Minibinder design against hydroxymyristoyl-ACP dehydratase

The target was hydroxymyristoyl-ACP dehydratase from Geobacteraceae.

Target sequence: MSGCFPQMYLIECIAQLGGIAAIRGEGEGGFLASINTAEFGEVPCVGDILSISARITASFGRLFLLEGEVECEGRMLVRVQLALGVGKL

Starting binder sequence: NPELIRESVIEIEKPNPVFRAPNIKKEGDKPIPENAILEVKIKDVSPEAIEEFFRALRELGERVYEELKKQ

Folding the sequences together gives this model.
Amino acid sequence: MSGCFPQMYLIECIAQLGGIAAIRGEGEGGFLASINTAEFGEVPCVGDILSISARITASFGRLFLLEGEVECEGRMLVRVQLALGVGKL
Amino acid sequence: NPELIRESVIEIEKPNPVFRAPNIKKEGDKPIPENAILEVKIKDVSPEAIEEFFRALRELGERVYEELKKQ
């Protein structure tokens, strides 16, 4: 029986990937400050190959806006606009 | 030019992701817009497998930072 990947973890994937793209200092980490928009599509399951993408669109001090999406075979699973905070951990 | 955009490929085996990190640049205090793409194959959705996946993602981020620091 195949299981399904929880949709909220798709957002976490995008947030983590965006943090990797945004972090520029030793000991810095990111946290999810807000979810500004979210559109959910199909739910992914075991066997699916996910394409996760994140793009930083703006910054305001320690806050970063990003657009992200997760797709499977060209089908949208989630599309979000997030705000990440970056700081020392 | 795709080859100029693609700077490193790191493959994470749990849950079998393929990672393509963009070239990361600094211009003063402003971040340069970069796309980051990660491909992940879902092999297991147990709480333990998901925890291992996010741990691997955190380790990947640390490795990307360490590689950039060497430059």
């Amino acid at each position: 029986m195949s299981g399904c990947f929880p949709q909220m973890y798709l957002i976490e994937c995008i947030a983590q990937l965006g943090g990797i793209a945004a972090i520029r200092g030793e000991g810095e980490g990111g946290f999810l400050a807000s979810i500004n928009t979210a559109e959910f599509g199909e739910v992914p399951c075991v066997g699916d190959i996910l394409s996760i993408s994140a793009r930083i669109t703006a910054s305001f001090g320690r806050l970063f806006l990003l657009e992200g999406e997760v797709e499977c075979e060209g089908r949208m699973l989630v599309r979000v606009q997030l705000a990440l905070g970056v700081g020392k951990l | 030019n795709p080859e100029l955009i693609r700077e490193s490929v790191i493959e994470i085996e749990k849950p079998n992701p393929v990672f393509r990190a963009p070239n990361i640049k600094k211009e003063g205090d402003k971040p340069i817009p970069e796309n980051a793409i990660l491909e992940v194959k879902i092999k297991d959705v147990s709480p333990e497998a998901i925890e291992e996946f996010f741990r691997a993602l955190r380790e990947l981020g640390e490795r990307v930072y360490e590689e950039l620091k060497k430059q």

All structures and binding outcomes here were in silico predictions from modelled interfaces, not measurements.

Round 1. When isoleucine was introduced in place of the binder's Pro33, the predicted complex was far tighter. Pro33 sat in the binder strand that paired with the target and only grazed target Ile56. Isoleucine rested against target Ala21, and binder Phe19 gained a contact with target Ile20. The benefit probably came from replacing proline, which fits poorly in a regular strand, with a hydrophobic residue that favors one. This design became the incumbent.

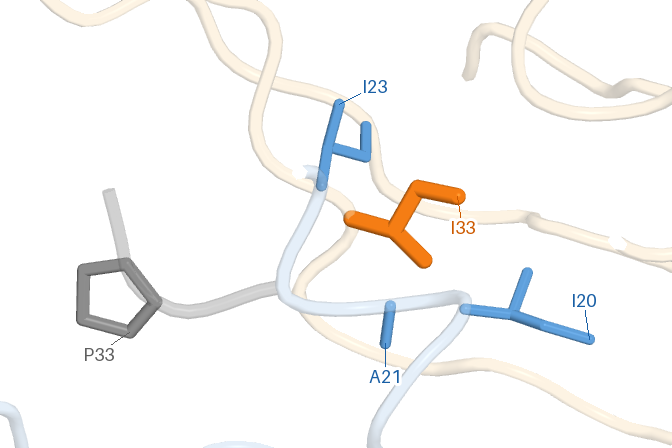
Isoleucine (orange) in place of Pro33 (gray) near target Ile20, Ala21 and Ile23 (blue), with the old binder laid onto the new pose. The close-ups each come from a single predicted structure, whose polar contacts are dashed; the discussion ignores those that don't recur across predictions.

Round 2. Introducing threonine in place of Val45 left predicted binding about the same. This binder loop residue had touched target Gly3, Cys4, Phe5 and Val46. The similarly shaped threonine lost the last of these but hydrogen-bonded to the Gly3 backbone, while binder Glu27 gained a hydrogen bond to target Ser59. The trade appeared even, and the incumbent stayed.

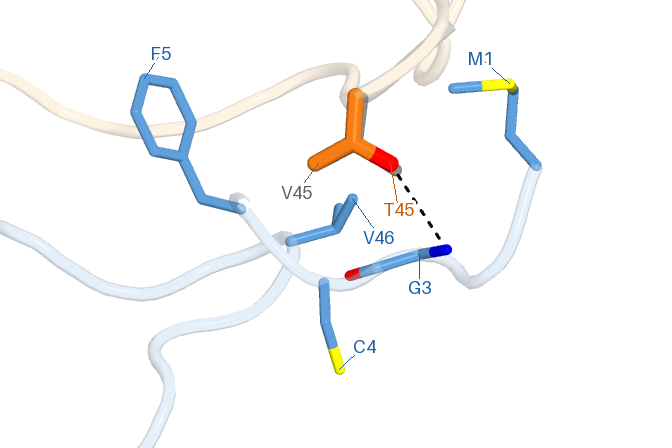
Threonine in place of Val45, with target Gly3, Cys4, Phe5 and Val46.

Round 3. Given histidine in place of Phe19, asparagine in place of Leu38, glutamate in place of Asp44 and alanine in place of Phe53, the binder was predicted to bind far less strongly. It could not be placed reliably on the target. In the incumbent, Phe19 and Leu38 together covered target Leu17, Ile20 and Ile52, and Phe53 met target Cys13, whereas Asp44 was peripheral. Losing so much hydrophobic surface was a likely cause, though no change was isolated. None was kept.

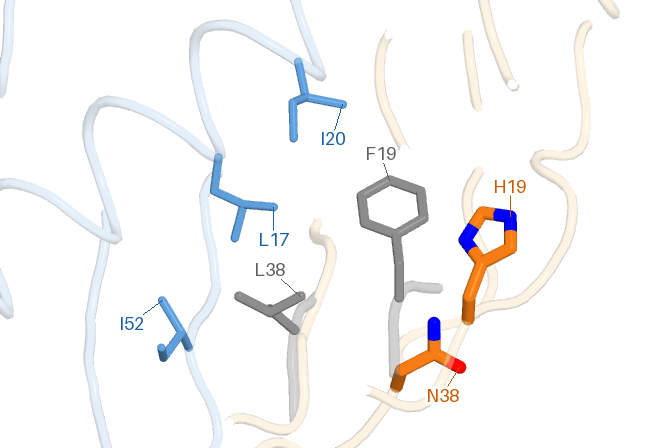
Asparagine in place of Leu38 and histidine in place of Phe19, laid onto the earlier pose beside target Leu17, Ile20 and Ile52.

Round 4. For the variant with valine in place of Ala36, expected binding was on par with the incumbent's. Ala36, in the pairing strand, touched target Leu17 and shared a backbone hydrogen bond with target Ala54. Valine preserved both and added packing against target Ala21 and Ala54. There seemed to be room for a branched side chain but no clear reward, so alanine stayed.

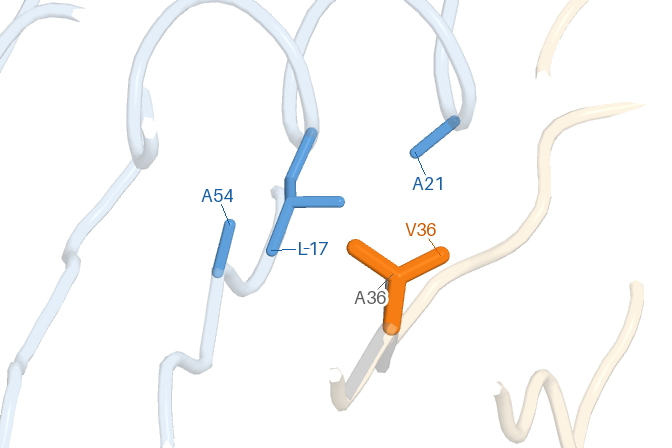
Valine in place of Ala36, with target Leu17, Ala21 and Ala54.

Round 5. Swapped into the incumbent, proline in place of Lys30, tyrosine in place of Leu38 and tyrosine in place of Phe54 severely impaired predicted binding. No dependable structure of the complex emerged. Lys30 had made no lasting contact, but Leu38 had lain against target Leu17 and Ile52, and Phe54 against target Tyr9, Glu12, Cys13 and Gln16. Burying hydroxyl groups at these sites may have been costly, or proline may have distorted the strand. The set was dropped.

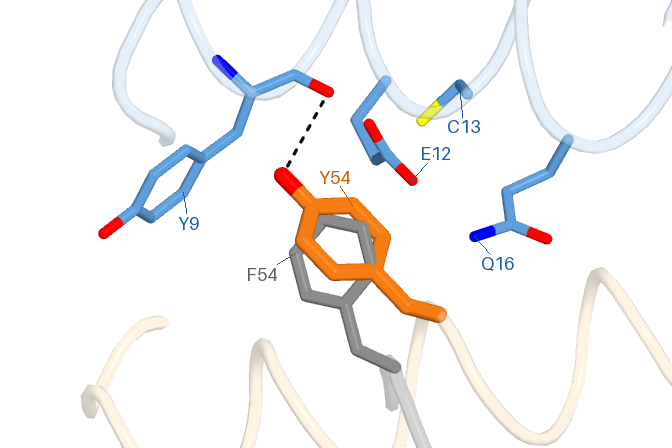
Tyrosine in place of Phe54, with target Tyr9, Glu12, Cys13 and Gln16.

Round 6. With glycine in place of Ala36, methionine in place of Leu38 and phenylalanine in place of Ile42, the design ranked far below the incumbent in predicted binding. Its position on the target was uncertain. All three original residues had made backbone hydrogen bonds to the target, Ile42 doing so with Gly47 and Asp48 while nestling among target Phe5, Cys45, Val46 and Leu50. Flexible glycine could have loosened the strand, and a ring might not have fitted at position 42. The incumbent stood.

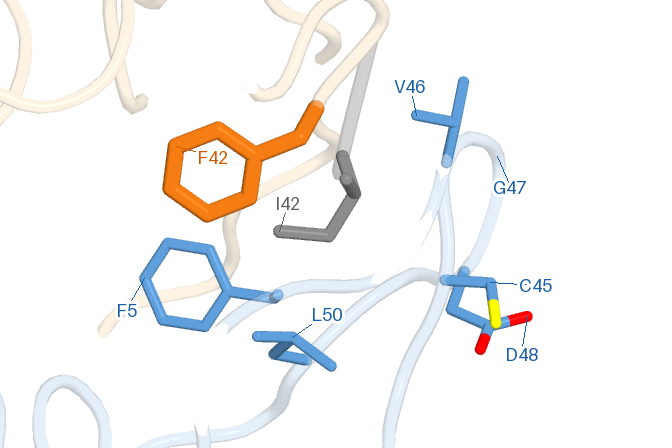
Phenylalanine in place of Ile42, with target Phe5, Cys45, Val46 and Leu50.

Round 7. When the binder received phenylalanine in place of Lys30, valine in place of Ile37, asparagine in place of Ile42 and phenylalanine in place of Tyr65, the predicted complex was weaker. The binder also sat differently, with Phe30 against target Ala22, Ile56, Ser59 and Phe64, Val37 against target Ile49, and Phe65 against target Ile20. Asn42 merely brushed target Phe5 and Val46, without isoleucine's packing or backbone bonds. Losing that anchor plausibly outweighed the new contacts, and the changes were discarded.

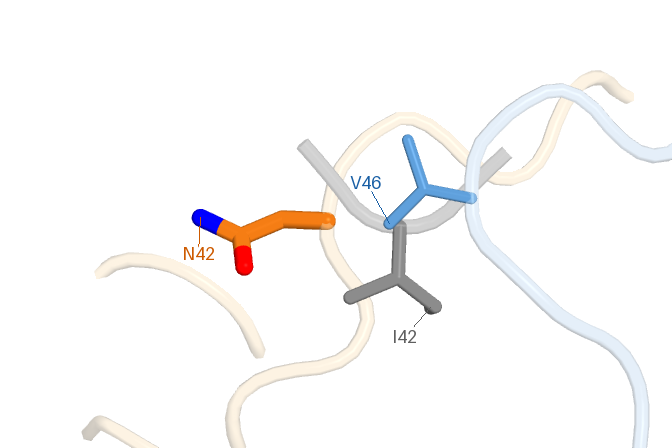
Asparagine in place of Ile42 near target Val46, with the old binder laid onto the new pose.

Round 8. Introducing phenylalanine in place of Leu68 left predicted binding essentially unchanged. Leu68, near the end of the binder helix, had no consistent partner, whereas the ring reached target Ile23. However, binder Glu66 now lay close to target Glu26, and repulsion between them may have offset the added packing. Leucine was retained.

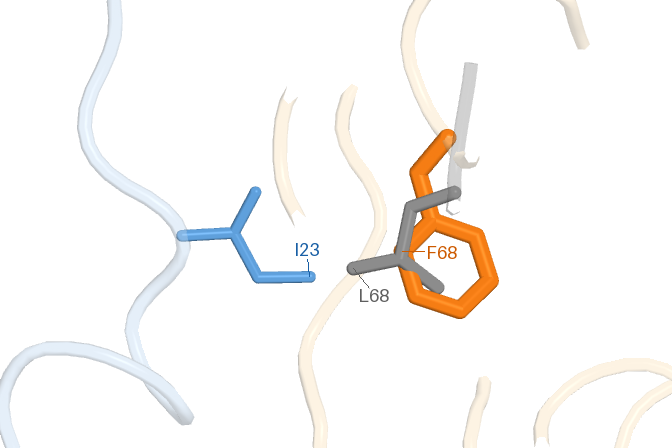
Phenylalanine in place of Leu68, with target Ile23.

Round 9. Given tryptophan in place of Ala36, glutamate in place of Lys41, alanine in place of Leu57 and histidine in place of Tyr65, the binder was expected to bind much less strongly. There was no trustworthy pose to inspect. Lys41 had contacted target Ile49 and Leu57 target Gln16, while Tyr65 was only loosely engaged. Tryptophan may have been too large for alanine's space beside target Leu17 and Ala54, but the other changes could have contributed. All were rejected.

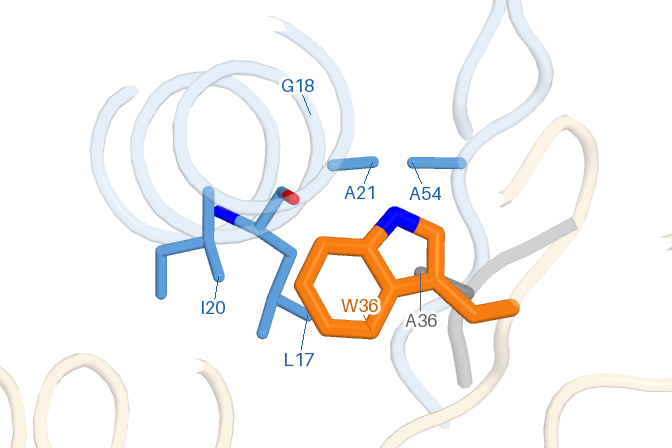
Tryptophan in place of Ala36, with target Leu17, Gly18, Ile20, Ala21 and Ala54.

Round 10. For the variant with phenylalanine in place of Leu38 and isoleucine in place of both Leu57 and Leu68, expected binding roughly matched the incumbent's. Phe38 kept leucine's contacts with target Leu17 and Ile52, including the backbone bond, suggesting that a nonpolar ring could fit there. In the binder helix, Ile57 loosened the contact with target Gln16 while Ile68 reached target Ile23. Other contacts shifted with no evident net benefit, and the incumbent remained.

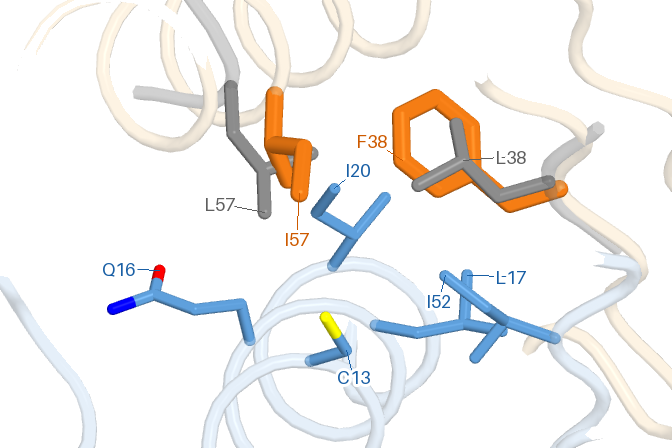
Phenylalanine in place of Leu38 and isoleucine in place of Leu57, with target Cys13, Gln16, Leu17, Ile20 and Ile52.

Round 11. Swapped into the incumbent, tryptophan in place of Tyr65 did not appreciably alter predicted binding. From the binder helix, tyrosine had skimmed the target stretch from Ile23 to Glu26. The larger ring lay more firmly on target Arg24 and Gly25, but this loop perhaps offered little hydrophobic surface to bury. The change was not adopted.

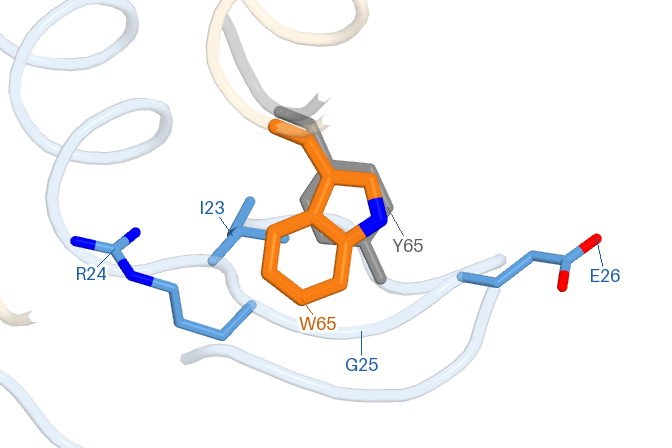
Tryptophan in place of Tyr65, with target Ile23, Arg24, Gly25 and Glu26.

Round 12. With threonine in place of Asn35, proline in place of Ile37, arginine in place of Lys41 and threonine in place of Val45, the design ranked far below the incumbent in computed binding. Arg41 still met target Ile49, and Thr45 had been tolerated alone. The striking difference lay in the strand pairing: position 35 left target Arg55 and took over binder Ala36's contact with target Leu17 and backbone bond to target Ala54. This suggested a slipped strand, possibly caused by proline's constrained backbone. Nothing was carried forward.

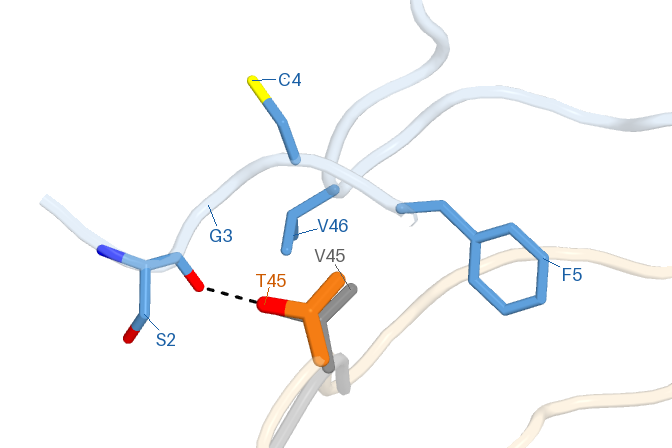
Threonine in place of Val45, with target Ser2, Gly3, Cys4, Phe5 and Val46.

Round 13. When the binder received glutamate in place of Ile33, aspartate in place of Glu34 and isoleucine in place of Val40, the modelled complex was much weaker. Asp34 kept the backbone bond to target Ile56, and Ile40 kept its hold on target Leu50 while adding target Ile52. Glu33, however, lost the packing against target Ala21, and binder Phe19 came away from target Leu17. A charge at hydrophobic position 33 was the likeliest cause, although it was not tested alone. The incumbent stayed.

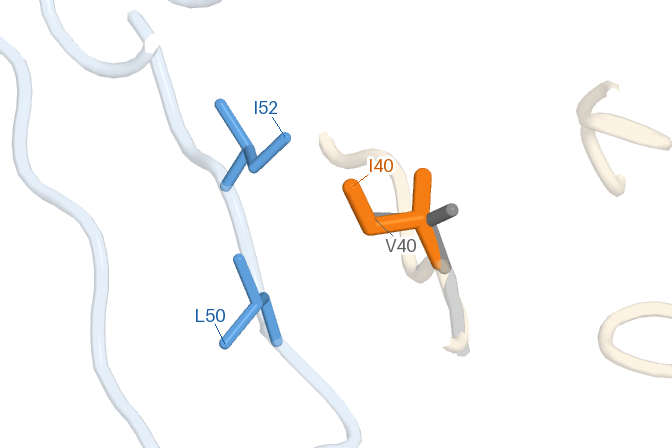
Isoleucine in place of Val40, with target Leu50 and Ile52.

Round 14. Introducing threonine in place of Ile37, lysine in place of Val40 and aspartate in place of Tyr65 raised predicted binding. Where isoleucine had made only glancing contacts, Thr37 settled against target Ser53, a similarly small, polar neighbor. Asp65 replaced tyrosine's loose contacts with a salt bridge to target Arg24. Lys40 gave up valine's packing against target Leu50 but kept the backbone bond. Either new interaction could have explained the gain, and all three changes entered the incumbent.

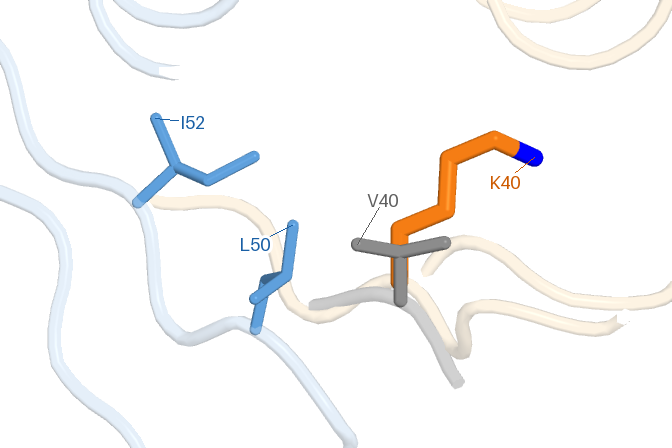
Lysine in place of Val40, with target Leu50 and Ile52.

Round 15. Given lysine in place of Pro22, tyrosine in place of Ile32, lysine in place of Arg63 and tyrosine in place of Asp65, the binder was predicted to bind more strongly. Binder positions 22 and 63 had no stable target contact before or after. Tyr32 spread over target Ala22, Ile56 and Phe64, a nonpolar patch that isoleucine had hardly reached. The restored Tyr65 gave up the salt bridge but now lay against target Ile20 and Ile23 and hydrogen-bonded to the target backbone at Gly19, Ile20 and Arg24. Binder Pro31, Ile33 and Leu68 also gathered around target Ile23. Since Tyr65 had been loosely held before round 14, its fit probably depended on its surroundings. All four changes were carried forward.

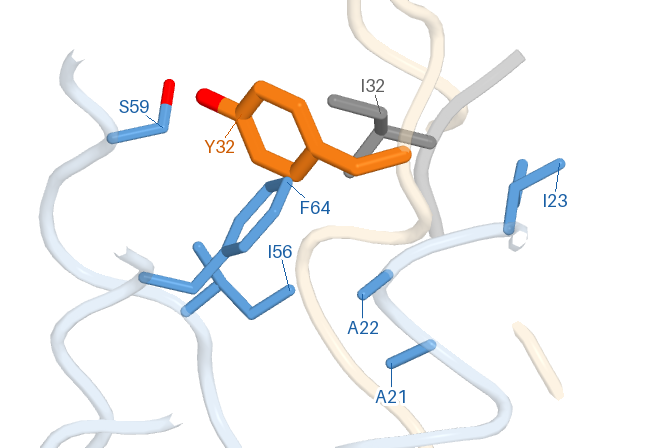
Tyrosine in place of Ile32, with target Ala22, Ile23, Ile56, Ser59 and Phe64.

Round 16. For the variant with isoleucine in place of Pro31, valine in place of Ala36 and threonine in place of Val45, expected binding was level with the incumbent's. Val36 again added packing against target Ala21 and Ala54, Thr45 preserved the loop contacts, and binder Glu27 and Lys30 gained hydrogen bonds to target Ser59. Against that, Ile31 scarcely reached proline's partner, target Ile23, and binder Phe19 lost target Ile20. These effects seemed to cancel, and the set was not kept.

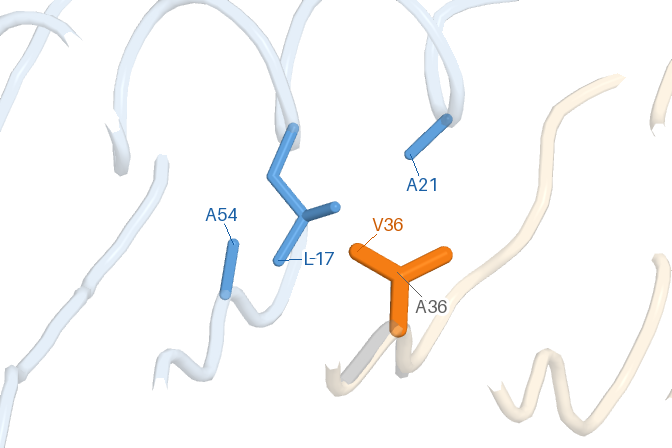
Valine in place of Ala36, beside target Leu17, Ala21 and Ala54.

Round 17. Swapped into the incumbent alone, valine in place of Ala36 made no real difference to predicted binding. It added the same packing against target Ala21 and Ala54, but binder Phe19, Pro31 and Leu38 lost theirs against target Ile20, Ile23 and Ile52, respectively. The extra bulk apparently just redistributed contact, so alanine remained.

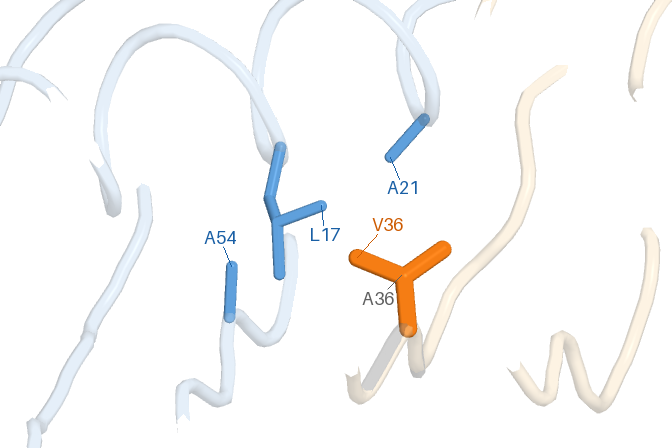
Valine in place of Ala36, near target Leu17, Ala21 and Ala54.

Round 18. With asparagine in place of Phe54, the design ranked far below the incumbent in predicted binding. The ring had extended from the binder helix onto Tyr9, Glu12 and Cys13 of the target helix, whereas the small, polar asparagine only grazed target Glu12 and Gln16. Farther along, binder Tyr65 lost its hydrogen bonds to target Gly19 and Ile20 and its packing against the latter. This single change suggested that Phe54 helped seat the whole binder helix. Phenylalanine stayed.

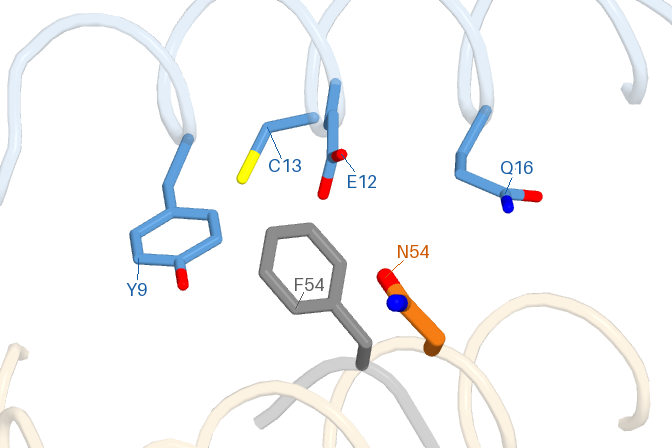
Asparagine in place of Phe54, with target Tyr9, Glu12, Cys13 and Gln16.

Round 19. When the binder received isoleucine in place of Tyr32, proline in place of Ile33 and isoleucine in place of Thr37, all returns to starting residues, the predicted complex was far weaker. Ile32 largely vacated the patch around target Phe64, and Ile37 only brushed target Ser53. Pro33 lost the packing against target Ala21 and Ile23, along with a backbone hydrogen bond to Ala21, consistent with proline having no amide hydrogen to donate. The result agreed with round 1, though the loss could not be divided among the changes. The incumbent was kept.

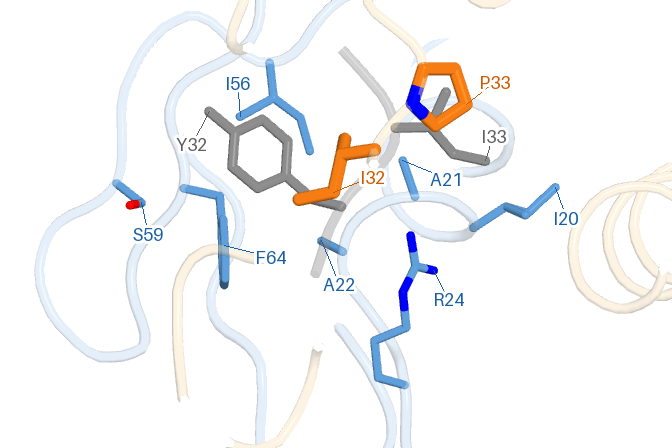
Isoleucine in place of Tyr32 and proline in place of Ile33, with target Ala21, Ala22, Ile56 and Phe64.

The best design came from round 15, with a confidently modelled interface and far better predicted binding than the start. It carried lysine in place of Pro22, Val40 and Arg63, tyrosine in place of Ile32, isoleucine in place of Pro33 and threonine in place of Ile37.

Final binder sequence: NPELIRESVIEIEKPNPVFRAKNIKKEGDKPYIENATLEKKIKDVSPEAIEEFFRALRELGEKVYEELKKQ

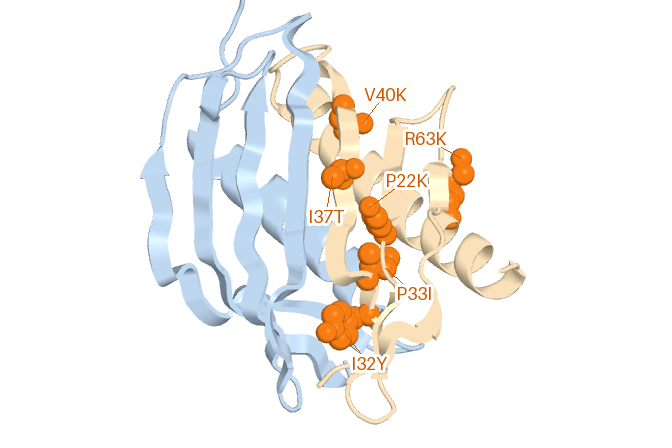
The whole final complex, with the target in pale blue, the binder in pale orange and side chains that differ from the start as orange spheres.

The predictions favored a binder strand running from about position 32 to 42, paired backbone to backbone with the target. Its clearest side-chain preference was hydrophobic isoleucine at 33. The best designs also had a small nonpolar residue at 36, where alanine and valine performed alike, leucine at 38, where phenylalanine was tolerated, and isoleucine at 42. Aromatic tyrosine at 32 and polar threonine at 37 were favored as members of larger sets of changes.

Against the target helix, the predictions favored hydrophobic cover from binder Phe19, Phe53 and especially Phe54. Tyr65 extended that cover in the final design, although its position accepted varied chemistry, and loop position 45 took valine or threonine. The clearest things to avoid were proline at 33 and a small polar residue at 54. Combined changes also cast suspicion on a charge at 33, glycine or tryptophan at 36, proline at 37, polar groups at 38, and polar or aromatic residues at 42. Extra contact from larger side chains at 36, 65 or 68 did not by itself improve predicted binding.